Editing an antibody Fv against an Acidimicrobiaceae aminotransferase domain

The target is an aminotransferase class I/classII domain-containing protein from an Acidimicrobiaceae bacterium, possibly just one domain of it.

Target sequence: MAVHGTRAYADAVERTLEVTRAGQAMIEAAPYLDLVMPATLSVLAFRREGWHQADYDVWSQKLLVDGTGLVLPTAIDGEPALRLCIVNPRTNEEDLKIIIDRLA

Starting Fv, with heavy (H:) and light (L:) chains each numbered sequentially: VH: QVQLQQPGAELVRPGASVKLSCKASGYDFTYYSINWFKQRPDQGLEWIGRILPKFDWDHYNQKFKDKAILTVDRSSSTAYMQLSSLTSEDSAVYYCTRDNGPYRSGRAFKYWGQGTSVTVSS VL: DVVMTQTPLSLPVSLGDQASISCRSSQTLLYSYGNSYLHWYLQKPGQSPKLLIYKVSNRASGVPDRFSGSGSGTDFTLKISRVEAEDLGVYFCSQAFNGLVTFGGGTKLEIK

Backbone model:
């Protein structure tokens, strides 16, 4: 019983970490994004060059309204940023690519 | 022990194409971008473009968009740059670099190949 | 497009001298969050460039503390407090605003 649950949990965590690593690589490669900190757990924190708070708010609302996803603005060291948490183990690298392309 | 291995020299004729290689070792090739640079004698370095092997996601300096094509072979951990319609202006040393995006590096390039000297002559 | 201008083009020194190399950008490199992706490289004859300083003032691993970087906005400086023979070569600055990388034209540090 516990062994089956432990393996399923470990597989889900491992997959989430793999997707996060791919997301970090995409953010590093994107010419319009800057990674704020190394990826930790399943969290990607990054900024869009040239954007202010209102830009993040409008983009995030549009992403939600058209059904692409939920990515919420946050603050890091008192400055606006985006924080993408990969909490759904079904989220894949292609899902992240779509989101990152929408930030172009 | 990250290494990027490039051939030392290529001699090509005007109007031809050449495909330069950059064999990577010592790290997981698919998760780090490879950047390419051109250096002519007595001139600075010019950034040509980059490719992220995981997704074949390439991006080019507009100056080189019609000159260079970046590809990868993930099975051999090798990046390629094809240069087309070669002229004397393309004679240069070409470097590949590994993109290293630790949070504090800000797109600084720590790992460089040895460079390939391309000579375009008739 | 960001043009990087280095001065001087050639800097003759004696061993033990202090050296100072300037790099100026055609537009401010002060991004909205205080970051400047301004880096310094040394290229010795027949070798690839080697990263010395990243993000204005951070020394890369293994770089001696006689190297220091400073500046902000459009004006940046690399200083060598006491030049040693291994420091000779061509120094380049670079910037990576919006992921587009440009380099300065280089400064040759050579023996007088």
């Amino acid at each position: 019983m516990a062994v089956h649950g432990t393996r399923a949990y470990a597989d889900a965590v491992e997959r989430t970490l793999e997707v996060t690593r791919a997301g970090q690589a995409m953010i590093e490669a994107a010419p319009y994004l800057d990674l704020v900190m190394p990826a930790t757990l399943s969290v990607l924190a990054f900024r869009r060059e040239g954007w202010h708070q209102a830009d993040y708010d409008v983009w995030s609302q549009k992403l939600l309204v058209d059904g692409t996803g939920l990515v919420l603005p946050t603050a890091i060291d008192g400055e606006p940023a985006l924080r993408l948490c990969i909490v759904n183990p079904r989220t894949n690298e292609e899902d992240l690519k779509i989101i990152i392309d929408r930030l172009a | 022990q990250v290494q990027l291995q490039q051939p030392g020299a290529e001699l090509v004729r005007p109007g031809a194409s050449v495909k330069l290689s950059c064999k990577a070792s010592g790290y997981d090739f698919t998760y780090y971008s490879i950047n390419w640079f051109k250096q002519r004698p007595d001139q600075g370095l010019e950034w040509i473009g980059r490719i992220l092997p995981k997704f074949d996601w390439d991006h080019y300096n507009q100056k080189f968009k019609d000159k260079a094509i970046l590809t990868v072979d993930r099975s051999s951990s090798t990046a390629y740059m094809q240069l087309s319609s070669l002229t004397s202006e393309d004679s240069a040393v070409y470097y590949c670099t590994r993109d290293n995006g630790p949070y504090r590096s800000g797109r600084a390039f720590k790992y460089w190949g040895q460079g390939t000297s391309v000579t375009v002559s008739s | 497009d960001v043009v990087m201008t280095q001065t001087p083009l050639s800097l003759p020194v004696s061993l033990g001298d202090q050296a100072s190399i300037s790099c100026r950008s055609s537009q401010t490199l002060l991004y909205s969050y205080g970051n400047s992706y301004l880096h310094w490289y040394l290229q010795k004859p027949g070798q690839s460039p080697k990263l010395l300083i990243y993000k204005v003032s951070n020394r890369a691993s293994g770089v001696p503390d006689r190297f220091s970087g400073s500046g902000s906005g459009t004006d940046f400086t690399l200083k060598i407090s006491r030049v040693e023979a291994e420091d000779l070569g061509v120094y380049f600055c670079s910037q990576a605003f919006n992921g587009l990388v440009t380099f300065g034209g280089g400064t040759k540090l050579e023996i007088k």

All structures and binding outcomes here come from computed models of the complex, not from measurements.

The first mutant, H:G101K in CDR-H3, leaves predicted affinity about where it was. H:Gly101 only grazes Glu28 on a target helix (target residues carry no prefix). Lysine could in principle pair with that acid, but it finds no steady partner, and the edit is not kept.

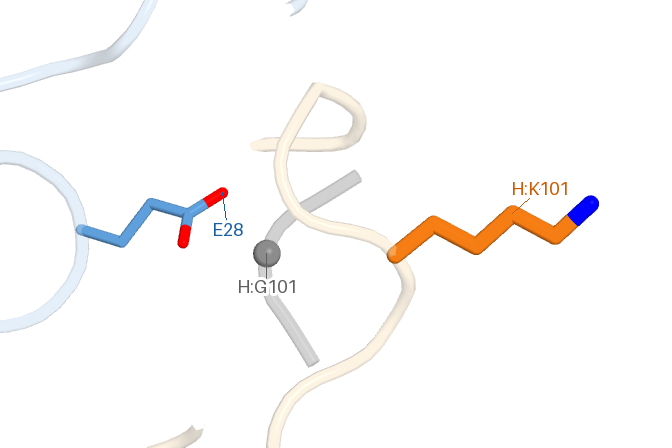
H:G101K near Glu28, with the old residue in gray, the new one in orange and the target in blue. Here and below, any dashes link polar atoms that lie close in one sampled model; a bond that most other predictions lack is treated as absent in the text.

With H:D28E in CDR-H1, the model sees little change in the likelihood of binding. H:Asp28 packs against the target's Arg21 and forms a salt bridge with it. The longer glutamate keeps the bridge without the packing, so either acid seems to serve. Aspartate stays.

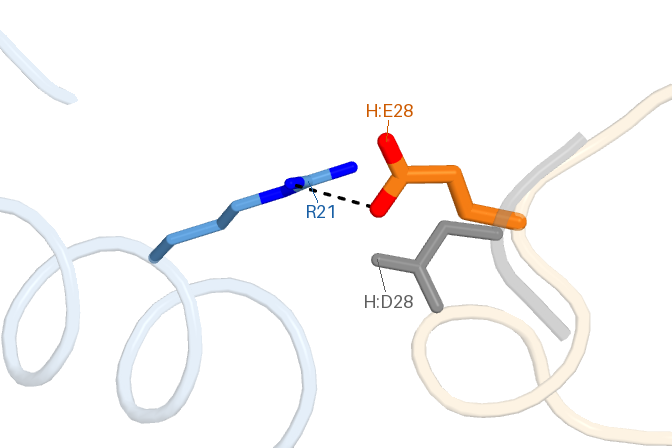
H:D28E beside the target's Arg21.

H:R107G, in CDR-H3, makes the Fv far less likely to bind, by the model. H:Arg107 hydrogen-bonds to the backbone of Ala30, and the mutant has no reliable docked structure. Glycine removes a long hydrogen-bond donor and adds flexibility, which this version of the loop apparently cannot afford.

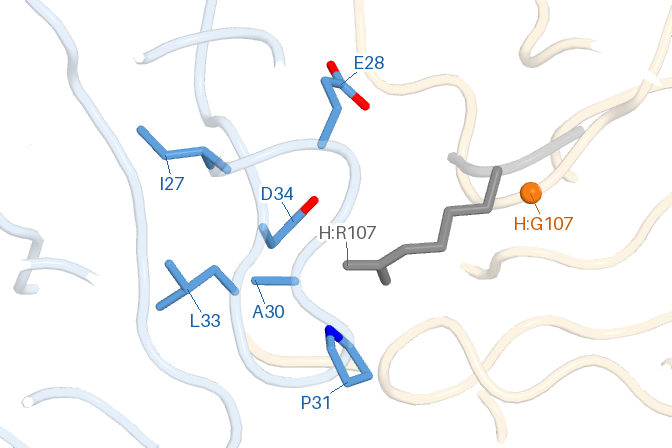
H:R107G with target residues Ile27, Glu28, Ala30, Pro31, Leu33 and Asp34.

Pairing H:L52I with L:Y31R decreases predicted affinity. H:Leu52 in CDR-H2 rests on Ala25, Met26 and Ala29, a nonpolar face of the target helix, while L:Tyr31 in CDR-L1 just brushes Glu49. Isoleucine branches closer to the backbone and might fit that face less well, but the mutant's placement is uncertain and either edit could be responsible.

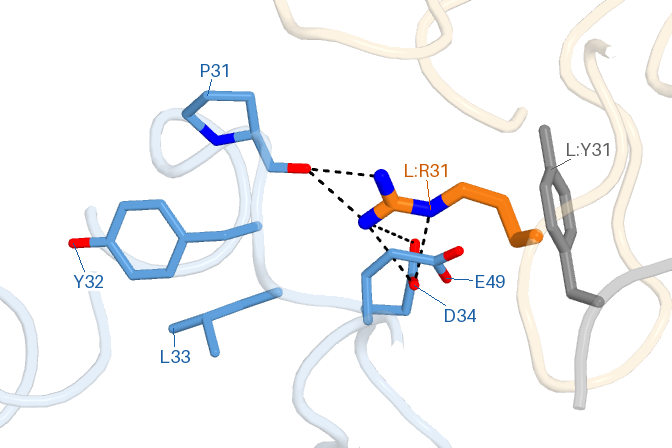
L:Y31R with target residues Pro31, Tyr32, Leu33, Asp34 and Glu49.

For L:Y33N in CDR-L1, predicted affinity decreases sharply. L:Tyr33 lies against Arg47, Glu79 and Pro80 and hydrogen-bonds to the backbone of Trp51. The model cannot place the mutant with confidence. Asparagine probably lacks the reach and broad surface of the ring.

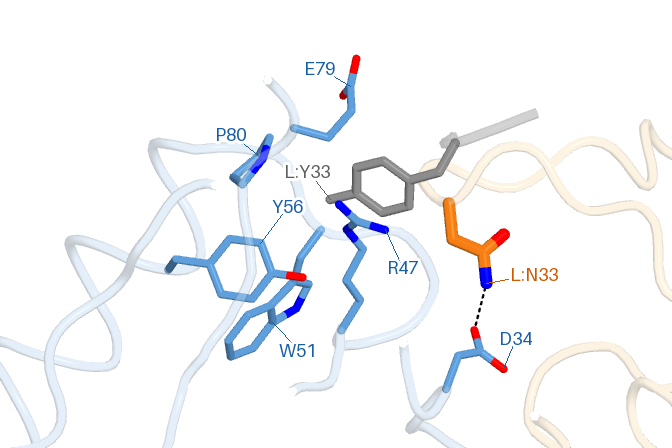
L:Y33N with target residues Asp34, Arg47, Trp51, Tyr56, Glu79 and Pro80.

H:K54L, in CDR-H2, increases predicted affinity. H:Lys54 forms a salt bridge with Glu93, whereas leucine packs on Ala22 and Met26. An exposed ion pair competes with water, so covering nonpolar surface may be worth more here.

Elsewhere, H:Phe55 gains contact with Glu94, H:Asp99 comes close to the like-charged Glu28, and L:Tyr33 loses Trp51 and Pro80. This mutant becomes the best design so far.

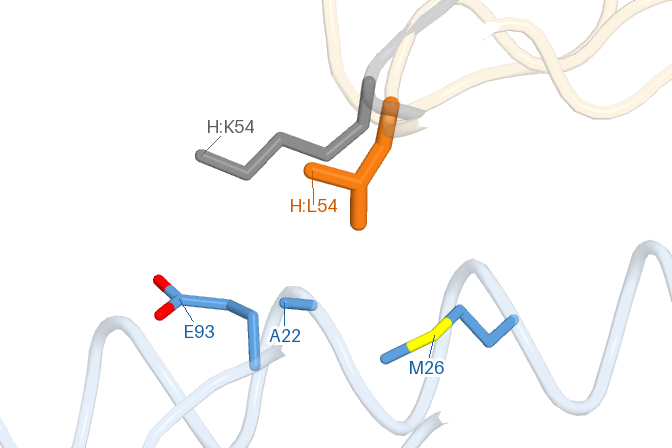
H:K54L with target residues Ala22, Met26 and Glu93.

At the same position, H:L54Y is less likely to bind, by the model. Tyrosine keeps Ala22 and both packs on and hydrogen-bonds to Glu93, but it gives up Met26. A salt bridge between H:Arg107 and Asp34 also goes. Lysine and tyrosine both engage Glu93 and both trail leucine, which suggests Met26 is the more valuable partner.

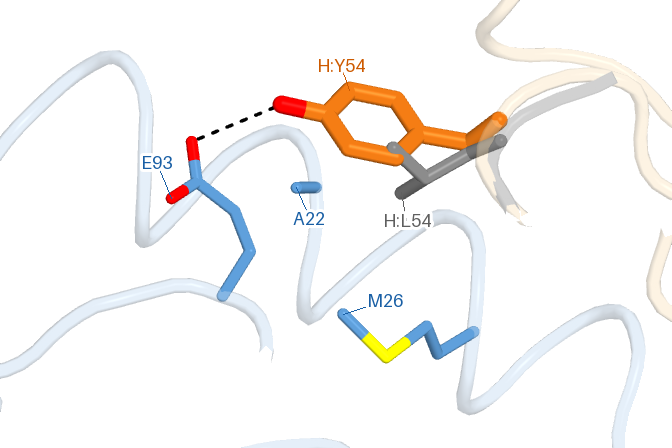
H:L54Y with target residues Ala22, Met26 and Glu93.

Combining H:Y31W and H:R50Y brings a large decrease in predicted affinity. H:Tyr31 in CDR-H1 covers Arg21, Ala22 and Ala25, and H:Arg50 in CDR-H2 hydrogen-bonds to the backbone of Ala29. No dependable binding mode emerges. Tryptophan may crowd the helix, or tyrosine may miss the arginine's bond, but this mutant cannot separate the two.

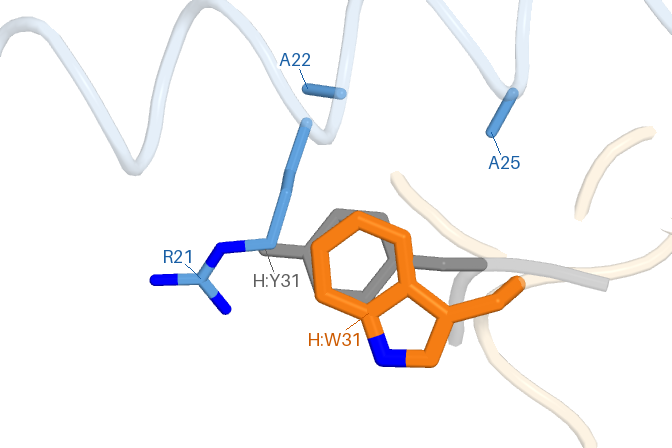
H:Y31W with target residues Arg21, Ala22 and Ala25.

H:G106K, in CDR-H3, makes binding more likely, by the model. H:Gly106 has no lasting contact with the target. Lysine packs along Glu28, hydrogen-bonds to the backbones of Ile27 and Leu33, and forms a salt bridge with Asp34. Backbone carbonyls next to an acid make a natural site for an ammonium group, which plausibly explains the gain. The edit joins H:Leu54 in the best design so far.

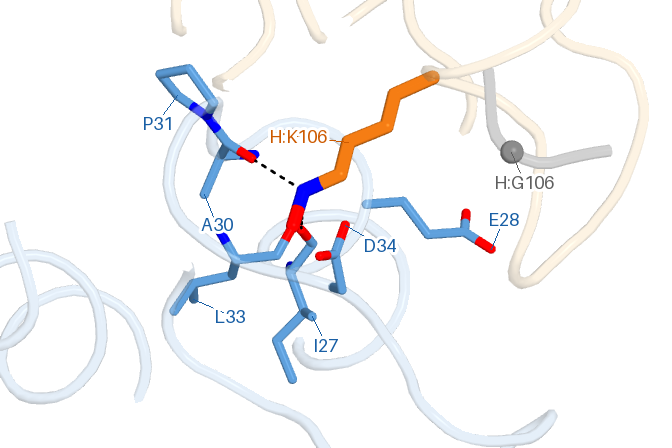
H:G106K, with the old binder laid onto the new pose, among target residues Ile27, Glu28, Ala30, Pro31, Leu33 and Asp34.

When H:F55P and L:Y37W are made together, predicted affinity decreases. H:Phe55 in CDR-H2 spans Met26, Glu93, Glu94 and Lys97, and proline retains only Met26 and Lys97. Neighboring H:Leu54 shifts from Ala22 and Met26 to Glu93. In CDR-L1, L:Tyr37 packs on Asp34 and hydrogen-bonds to it, while tryptophan hardly reaches it. Both sites lose contacts, so neither can be singled out.

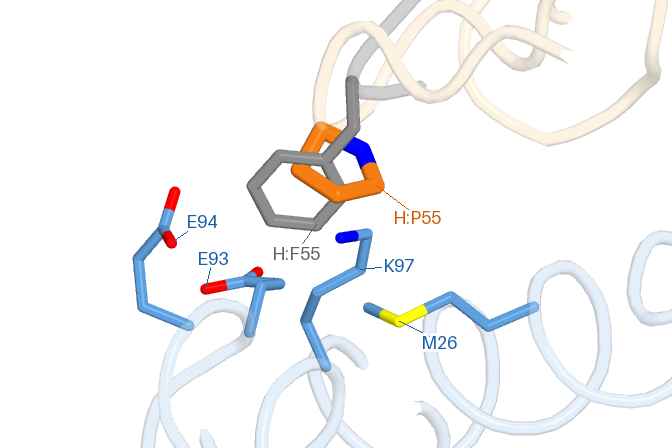
H:F55P with target residues Met26, Glu93, Glu94 and Lys97.

The CDR-H3 pair H:S105M and H:R107G leaves the Fv about as likely to bind, by the model. H:Ser105 only skims Glu28, H:Arg107 now has a salt bridge with Glu49, and neither replacement holds a contact. Losing this arginine was very costly earlier. Perhaps H:Lys106 now anchors the loop, though an effect of the methionine cannot be excluded. Neither edit is carried forward.

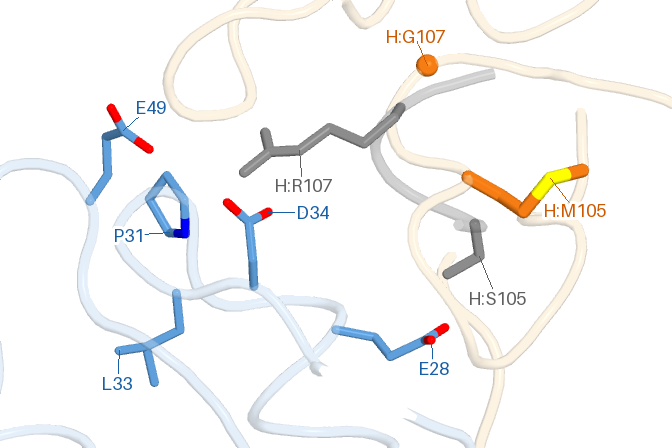
H:S105M and H:R107G with target residues Glu28, Pro31, Leu33, Asp34 and Glu49.

Repeating L:Y33N on the best design so far decreases predicted affinity. Asparagine trades the ring's packing on Arg47 and Glu79 for a hydrogen bond to Asp34. L:Tyr31 also picks up Asp34, and L:Ser32 bonds to Glu49. These additions apparently do not make up for the aromatic surface, although the loss is milder than before.

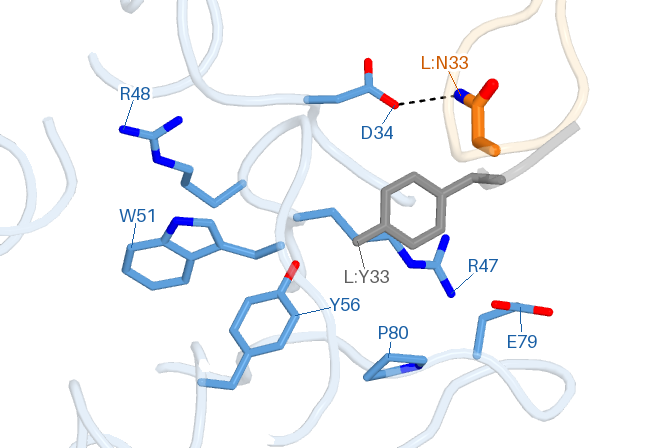
L:Y33N with target residues Asp34, Arg47, Arg48, Trp51, Tyr56, Glu79 and Pro80.

Back in CDR-H3, H:G101L is less likely to bind, by the model. Leucine packs on Gln24, where glycine had only a glancing contact with Glu28. The contacts do not explain the decrease, and since lysine was tolerated earlier, glycine does not appear to be strictly required.

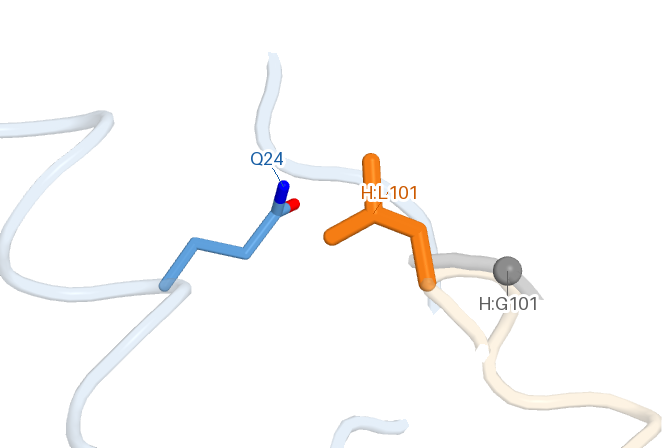
H:G101L beside the target's Gln24.

With L:N98W and L:G99L in CDR-L3, predicted affinity decreases. The original residues make backbone hydrogen bonds, L:Asn98 with Glu49 and L:Gly99 with Pro31. Both bonds give way to packing, tryptophan on Tyr32 and Glu49 and leucine on Pro31. H:His59 loses Pro31 and H:Trp57 loses Ile100, though new hydrogen bonds form elsewhere. The added bulk may disturb a close backbone fit, with each edit's share unknown.

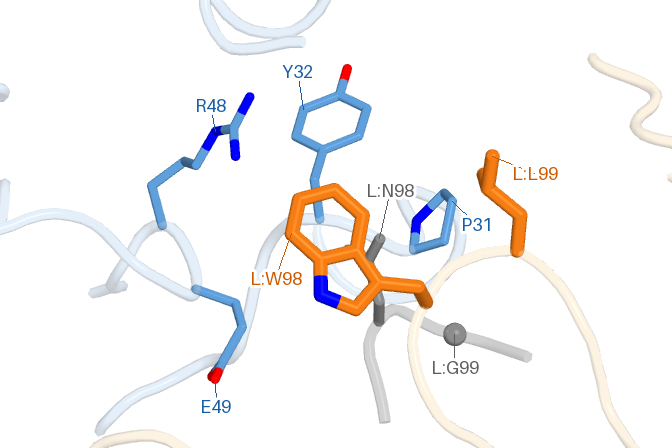
L:N98W and L:G99L with target residues Pro31, Tyr32, Arg48 and Glu49.

After H:L52E, the model finds the Fv far less likely to bind. Leucine's packing on Ala25, Met26 and Ala29 is replaced by no clear docking arrangement. A carboxylate there would have to shed water with no positive partner among those residues, a likely reason for so steep a loss.

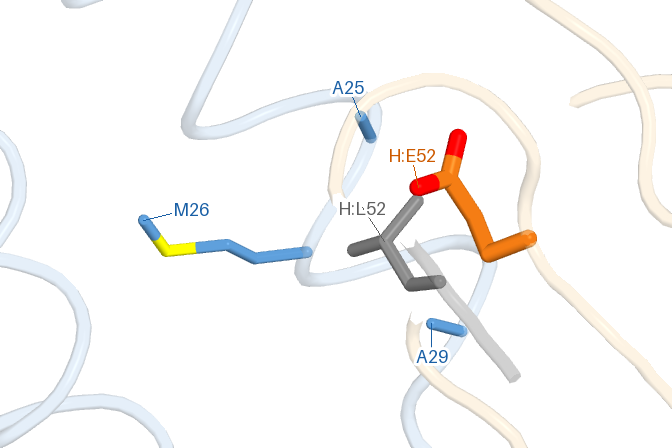
H:L52E with target residues Ala25, Met26 and Ala29.

H:L54P together with L:G99T greatly decreases predicted affinity. The edits replace the leucine covering Ala22 and Met26 and the glycine whose backbone bonds with that of Pro31, and the resulting complex is too uncertain to read. Proline restricts the backbone and threonine adds a branch at a close approach, so either could upset its loop.

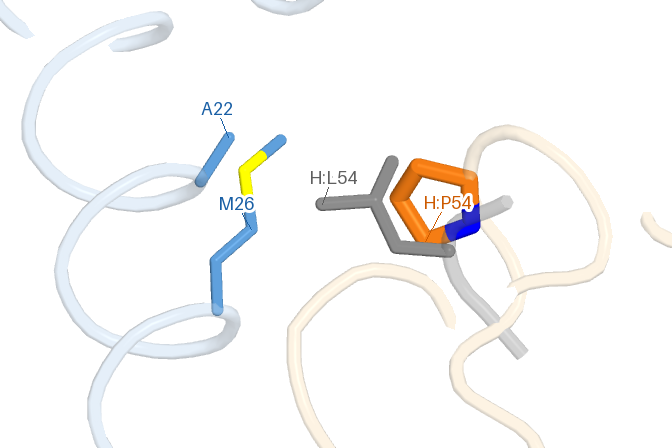
H:L54P with target residues Ala22 and Met26.

For H:W57I combined with L:Y31N, predicted affinity increases. H:Trp57 in CDR-H2 spreads over Met26, Ala29, Ala30, Lys97 and Ile100, while isoleucine keeps just Met26 and Lys97. L:Tyr31 has no steady contact at this stage, and asparagine lightly touches Asp34 and Glu49.

Meanwhile H:Arg107 gains a hydrogen bond to the backbone of Ala29, and L:Ser32 gains backbone-mediated bonds with Glu49 and Gly50. Smaller side chains may let the loops settle closer, but neither edit can be credited alone. Both are kept.

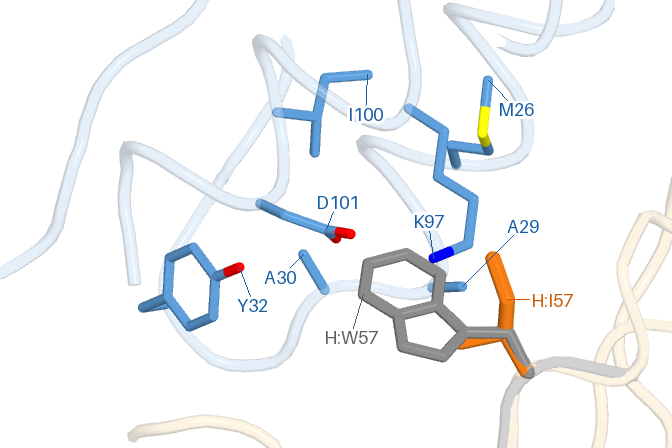
H:W57I with target residues Met26, Ala29, Ala30, Tyr32, Lys97, Ile100 and Asp101.

The best design overall carries H:K54L, H:W57I, H:G106K and L:Y31N. By the model, it is far more likely to bind than the starting Fv, and its interface is predicted with confidence.

Final sequence: VH: QVQLQQPGAELVRPGASVKLSCKASGYDFTYYSINWFKQRPDQGLEWIGRILPLFDIDHYNQKFKDKAILTVDRSSSTAYMQLSSLTSEDSAVYYCTRDNGPYRSKRAFKYWGQGTSVTVSS VL: DVVMTQTPLSLPVSLGDQASISCRSSQTLLNSYGNSYLHWYLQKPGQSPKLLIYKVSNRASGVPDRFSGSGSGTDFTLKISRVEAEDLGVYFCSQAFNGLVTFGGGTKLEIK

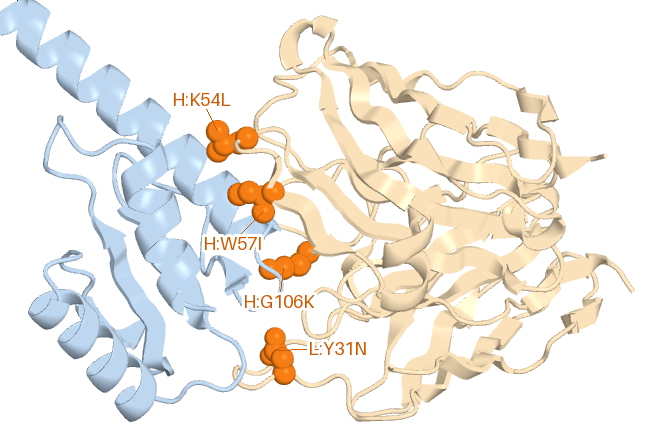
The final complex, with the target in pale blue, the binder in pale orange and the changed side chains as orange spheres.

For this target, the predictions favor nonpolar cover over the helical patch of Ala22, Ala25, Met26 and Ala29. Leucine suits H:52 and H:54, with H:Tyr31 alongside and H:Phe55 and H:Ile57 extending toward Lys97. An acid at H:28 pairs with Arg21.

Around Asp34, they favor hydrogen-bond donors and positive charge. Lysine at H:106 reaches both that acid and nearby backbone, while H:Arg107, which ends up paired with Glu28, seems less essential in its presence. Tyrosine is preferred at L:33, against Arg47, and L:Tyr37 adds a further bond to Asp34.

The changes to avoid, by the model, are an acid at H:52, asparagine at L:33, leucine at H:101, and trading Met26 for Glu93 at H:54. Prolines in CDR-H2 and larger residues at L:98 and L:99 also look unfavorable, though they were tested only alongside other edits.